Client: What chemical problem does this site on bacterial 8-oxo-dGTP diphosphatase pose?

Target: MSPARVSQVAVIILFDGEKMLINLRPKQTYFGGWWEWPGGKVEAGESPEQCARRELREEIGLEAGPLTELEKRVVQHPDREVQLTFFMGRLLPGQQAREGALLHRWVLPAEALEYKFLEGSLPTLKRIIEEKLSPPA

Starting minibinder: QINYYALLSPEDQKDVDEILAEGEPKIGNLTPDQQKEFREIVISTYANMKKKGKTKEAVRADLKRIFEFAAKIKTDEEFDDFIFQLIEEGS

Backbone model:
Amino acid sequence: MSPARVSQVAVIILFDGEKMLINLRPKQTYFGGWWEWPGGKVEAGESPEQCARRELREEIGLEAGPLTELEKRVVQHPDREVQLTFFMGRLLPGQQAREGALLHRWVLPAEALEYKFLEGSLPTLKRIIEEKLSPPA
Amino acid sequence: QINYYALLSPEDQKDVDEILAEGEPKIGNLTPDQQKEFREIVISTYANMKKKGKTKEAVRADLKRIFEFAAKIKTDEEFDDFIFQLIEEGS
């Protein structure tokens, strides 16, 4: 039996005022056509926070202020383990999405429920809605 | 370590066995080790969908799409990314 393979994922829940950023997953991925928060796999030599910032820049072209860790989650399977870290932060002033950014929307947290939002993210989304969570000003 | 198959009812074990029997002949593109790992992912995905209360029809449709995607995988990297996505979403 081979040792379990560990992957780390970072997700950034970015706010501008009361609205958060969601993006459409590219069609060629397995969950293409579903909505999510920006994020991706943590690469060698970077922290989860660095990954969250890198993915936001690559996918949308935006910069966040200070990030806080909202939640960590571990998903375990016999041959693999996935460690997810969810960050919250605020959009820095004076920015706009890059040319060629993924399709994205700024929505109130409750409005995200009207989208085909990734099911694995729904518990965190519902927590944000129910507890009225937002990043510090 | 969870044995998802053993946690299923006899009826659900029969259901997932039928799904596997239909889908596994279509994934010869995967190595034997990849097929073994993918089988475990299919079983765990089935169990999680049932726990969430999804209908038998919805579960079968989702697993059919998962097999169809797996049948198109060409490289070890594509396989790893696919398995990662399935695990990440907890489907």

Consultant: It mixes nonpolar patches with charged side chains, many of them basic. A binder must cover the patches without stranding charges away from water or a partner. All structures and binding changes here are computed, reflecting how a model judges each variant's interface, and none is measured.

Client: Taking the start as the reference, what does the binder mutation E37Y do?

Consultant: The mutant is predicted to bind worse. In helix 2, E37 forms a salt bridge with target R80, despite lying near target D79. Tyrosine cannot supply that charge, a plausible cause, though the mutant has no reliable placement to inspect.

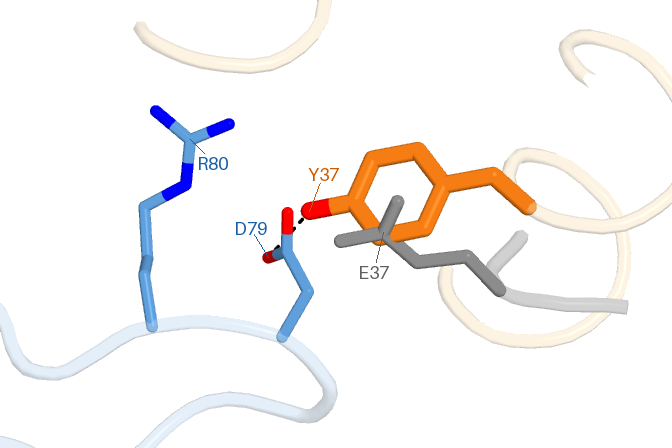
E37Y, with the old side chain gray, the new one orange, and target D79 and R80 blue. Here and below, any dashes link polar atoms that lie close in one sampled model; some don't hold up in repeat predictions, and the text doesn't count them.

Client: And I66K, in helix 3?

Consultant: The predicted effect is negative. Isoleucine rests against target Y30, and lysine keeps that contact while adding a hydrogen bond. The cost may come from partly burying a charge, or from binder K54 losing its salt bridge to target E119.

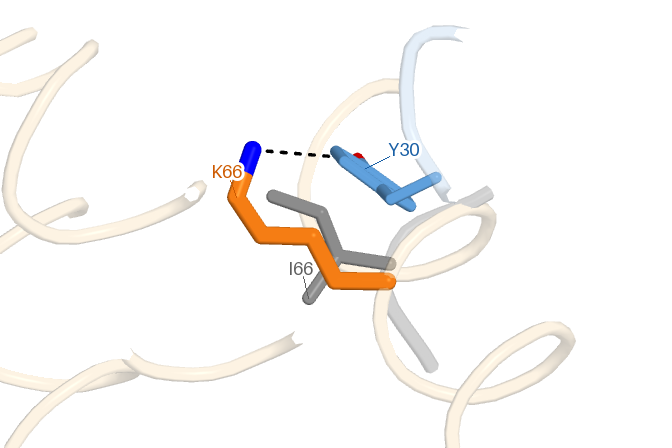
I66K beside target Y30.

Client: How does I87L fare in helix 4?

Consultant: Predicted binding is about the same, so isoleucine stays. It nestles among target V75, H77, R80 and V82. Leucine keeps H77 and R80, apparently enough for a side chain of similar size.

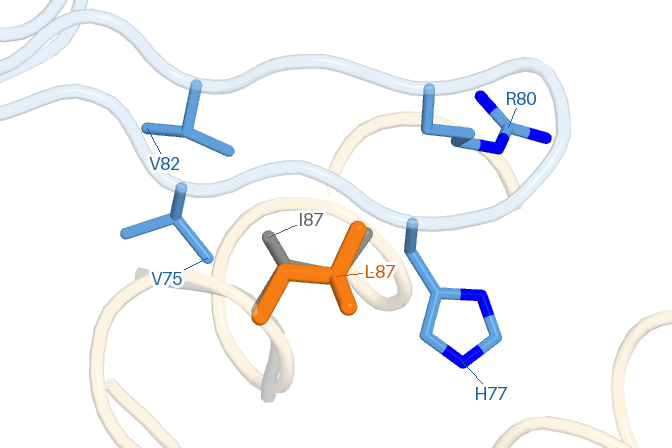
I87L among target V75, H77, R80 and V82.

Client: What about I87Y?

Consultant: This mutant is predicted to bind far worse. Its position on the target is uncertain, but since leucine is tolerated, the bulky, polar-tipped ring probably overfills the space that isoleucine occupies.

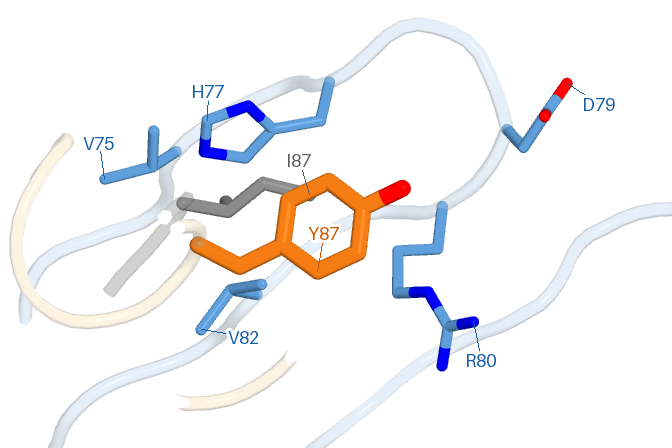
I87Y with target V75, H77, D79, R80 and V82.

Client: And I83D, a helical turn earlier?

Consultant: The predicted effect is strongly negative. I83 lies along target R80, while the mutant yields no trustworthy arrangement. Aspartate might seem a natural partner for arginine, but this position likely needs to cover its hydrocarbon stem.

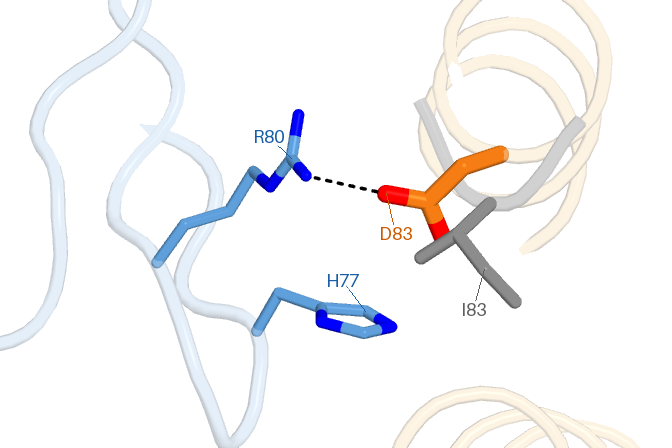
I83D near target H77 and R80.

Client: What does E40N do in helix 2?

Consultant: It is predicted to bind better and becomes the reference. E40 has no consistent partner, whereas asparagine hydrogen-bonds to target D79. A neutral donor plausibly suits that acid better than another acid does. Salt bridges also shift elsewhere, with binder D80 reaching target K41 and binder D81 switching to target R25.

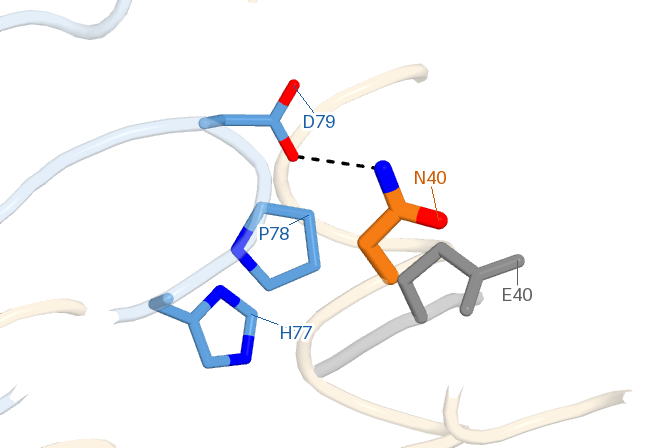
E40N near target H77, P78 and D79.

Client: Suppose Q1S and E88I are added together?

Consultant: The predicted effect is positive, and both join the reference. At the binder's tip, serine settles against target P78, which glutamine only grazes. In helix 4, isoleucine turns glutamate's glancing contact with target L84 into nonpolar packing. That looks a sensible match, but this pair cannot apportion credit.

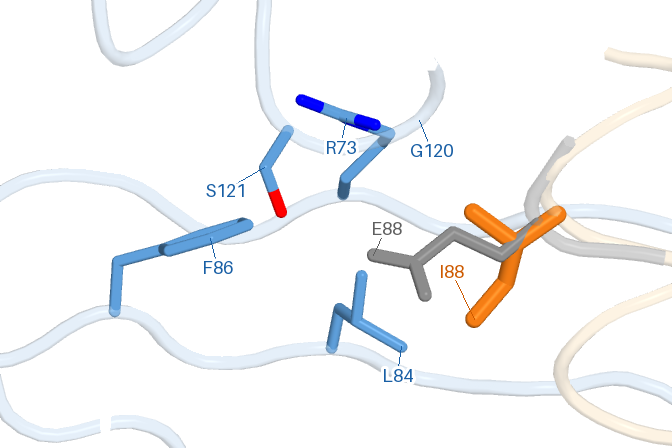
E88I with target R73, L84 and F86.

Client: And binder F84I?

Consultant: It is predicted to bind better, so the reference takes it too. This helix 4 position keeps target S7, K41 and V82 but gives up V9 and R80. A smaller side chain may let the helix seat differently: binder D80 gains a salt bridge to target R5, Q85 a hydrogen bond to target R25, and L86 contact with target F31, although D81 loses target R25.

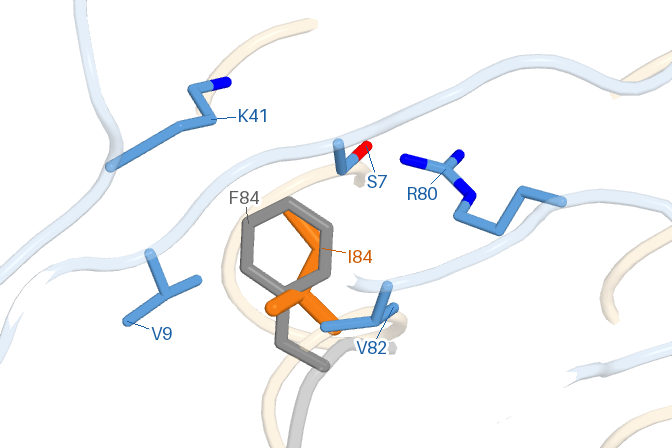
F84I with target S7, V9, K41, R80 and V82.

Client: What about F79M with E89L, both in helix 4?

Consultant: Together their predicted effect is negative. Binder F79 only brushes target R80, and methionine finds no lasting contact. Leucine preserves E89's contacts with target F31 and L118 but cannot hydrogen-bond to the backbone of target E119 and G120. That loss is a likely cause, though not isolated.

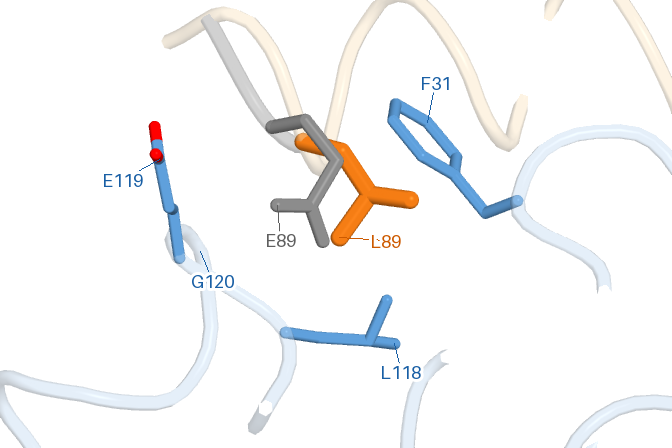
E89L beside target F31, L118, E119 and G120.

Client: And F69Q with E89A?

Consultant: The pair is predicted to bind worse. In helix 3, F69 covers target T29 and Y30, while glutamine retains only Y30. Alanine loses both the packing and the backbone hydrogen bonds of E89. Either mutation could be responsible.

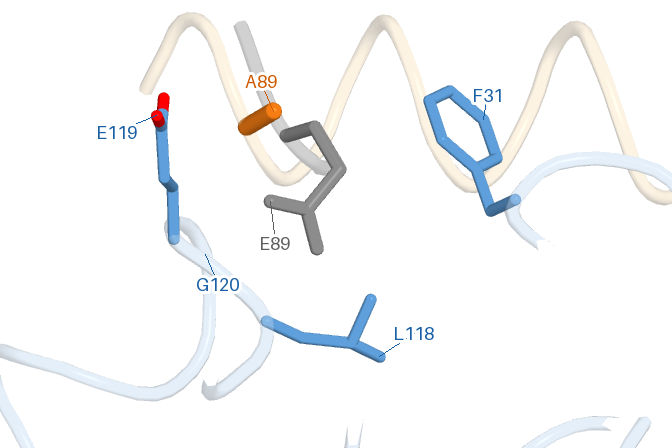
E89A beside target F31, L118, E119 and G120.

Client: How does I66V compare?

Consultant: The predicted effect is neutral, and the reference stands. The shorter valine scarcely reaches target Y30, suggesting that isoleucine's close contact is dispensable if the position stays nonpolar.

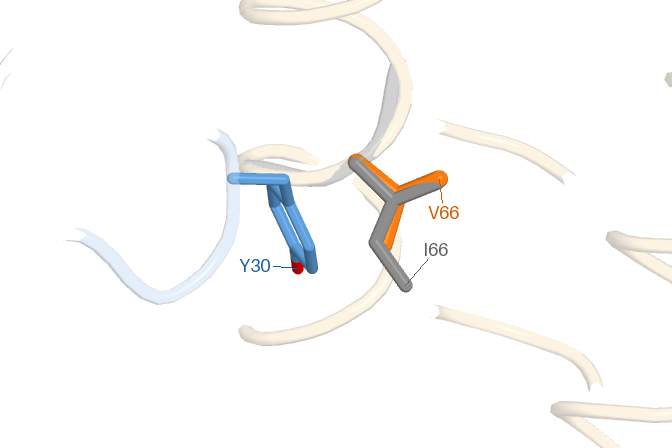
I66V beside target Y30.

Client: What happens with Q85D in helix 4?

Consultant: Predicted binding hardly changes, so glutamine remains. Its hydrogen bond to target R25 becomes a salt bridge, and contact with target F31 persists. The cost of stripping water from aspartate may cancel the added attraction.

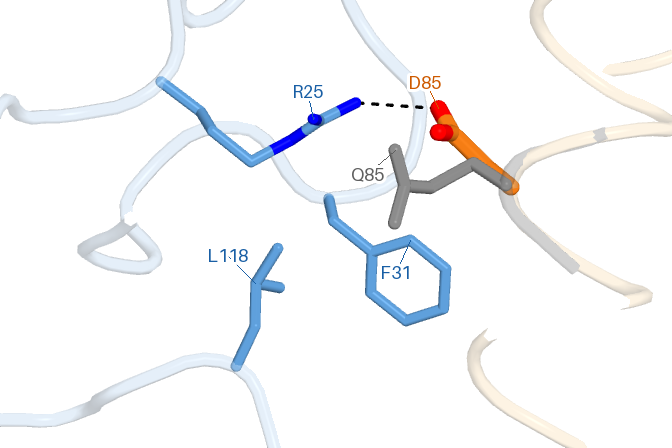
Q85D with target R25, F31 and L118.

Client: And E37N?

Consultant: The mutant is predicted to bind worse. Asparagine replaces the like-charge encounter with target D79 by a hydrogen bond, but forfeits the salt bridge to target R80. Binder I83 also loses R80. Taken with E37Y, this suggests the bridge outweighs the repulsion.

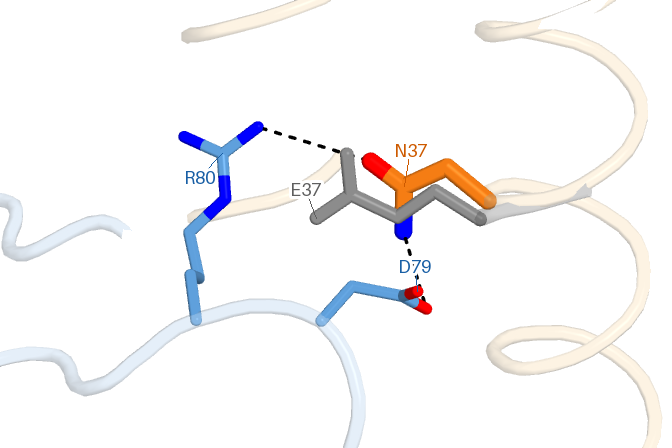
E37N beside target D79 and R80.

Client: What does I88S do?

Consultant: Its predicted effect is negative. In the reference, isoleucine sits against target V82 and L84, which serine merely skims. This single mutation supports a role for nonpolar bulk here.

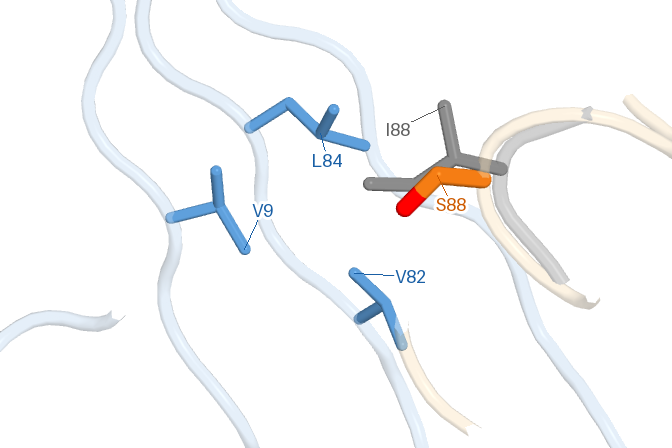
I88S near target V9, V82 and L84.

Client: And L86I, in the same helix?

Consultant: It is predicted to bind about equally well, and leucine is kept. Leucine spans target Y30 and F31, while isoleucine meets only Y30, so this F31 contact seems to matter little.

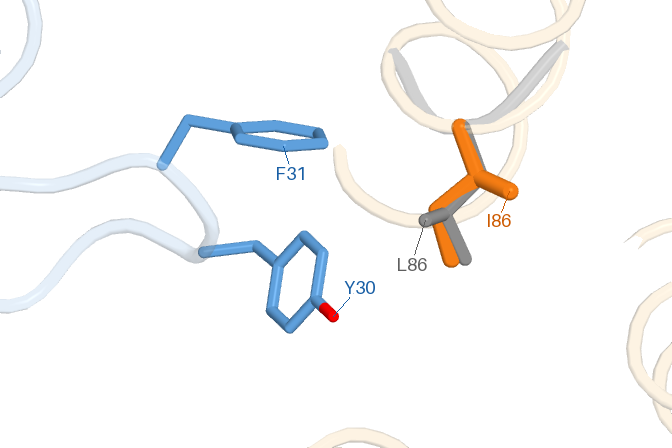
L86I beside target Y30 and F31.

Client: What about Q85K with E89L?

Consultant: The combination is predicted to bind worse. Lysine gains a salt bridge to target E36 but puts positive charge beside target R25, where glutamine makes a hydrogen bond. Leucine touches target F31 and E119 without glutamate's backbone bonds. Their shares cannot be separated.

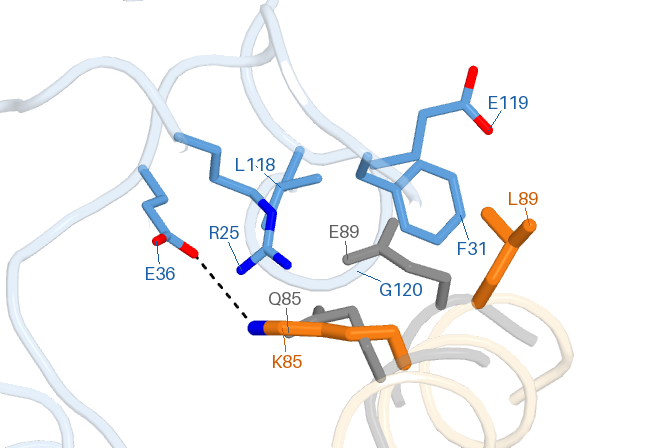
Q85K and E89L with target R25, F31, E36, L118, E119 and G120.

Client: Which design ranks highest overall?

Consultant: The one carrying Q1S, E40N, F84I and E88I, which is predicted to bind far better than the start, with a confidently modelled interface.

Its sequence: SINYYALLSPEDQKDVDEILAEGEPKIGNLTPDQQKEFRNIVISTYANMKKKGKTKEAVRADLKRIFEFAAKIKTDEEFDDFIIQLIIEGS

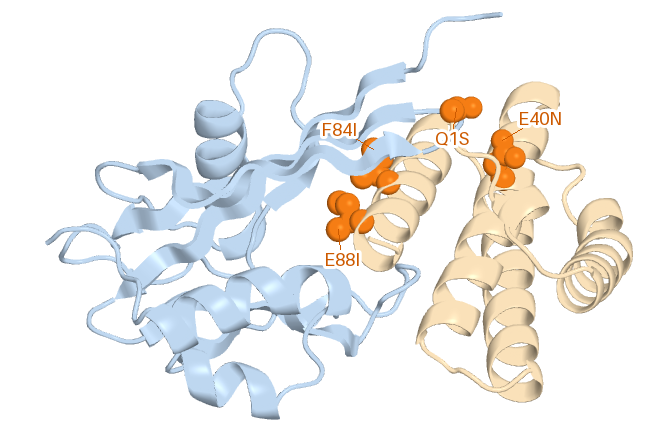
The whole final complex, with the target pale blue, the binder pale orange and side chains that differ from the start as orange spheres.

Client: So what does this target want from a binder?

Consultant: The predictions favor an interface carried by helix 4, with aliphatic side chains at binder positions 83, 84, 87 and 88 facing the target's strands around R80, V82 and L84. Nonpolar binder residues 66, 69, 82 and 86 surround target Y30, with some latitude at 66 and 86.

Around that core, they favor an acid at binder 37 for target R80, a neutral amide at 40 for target D79, and glutamine or aspartate at 85 for target R25. Binder E89 looks worth keeping for its backbone hydrogen bonds, though it is only ever replaced alongside another mutation.

In the binder, the predictions argue most strongly against tyrosine at 87 and aspartate at 83, and also against lysine at 66, serine at 88 and removing the charge at 37.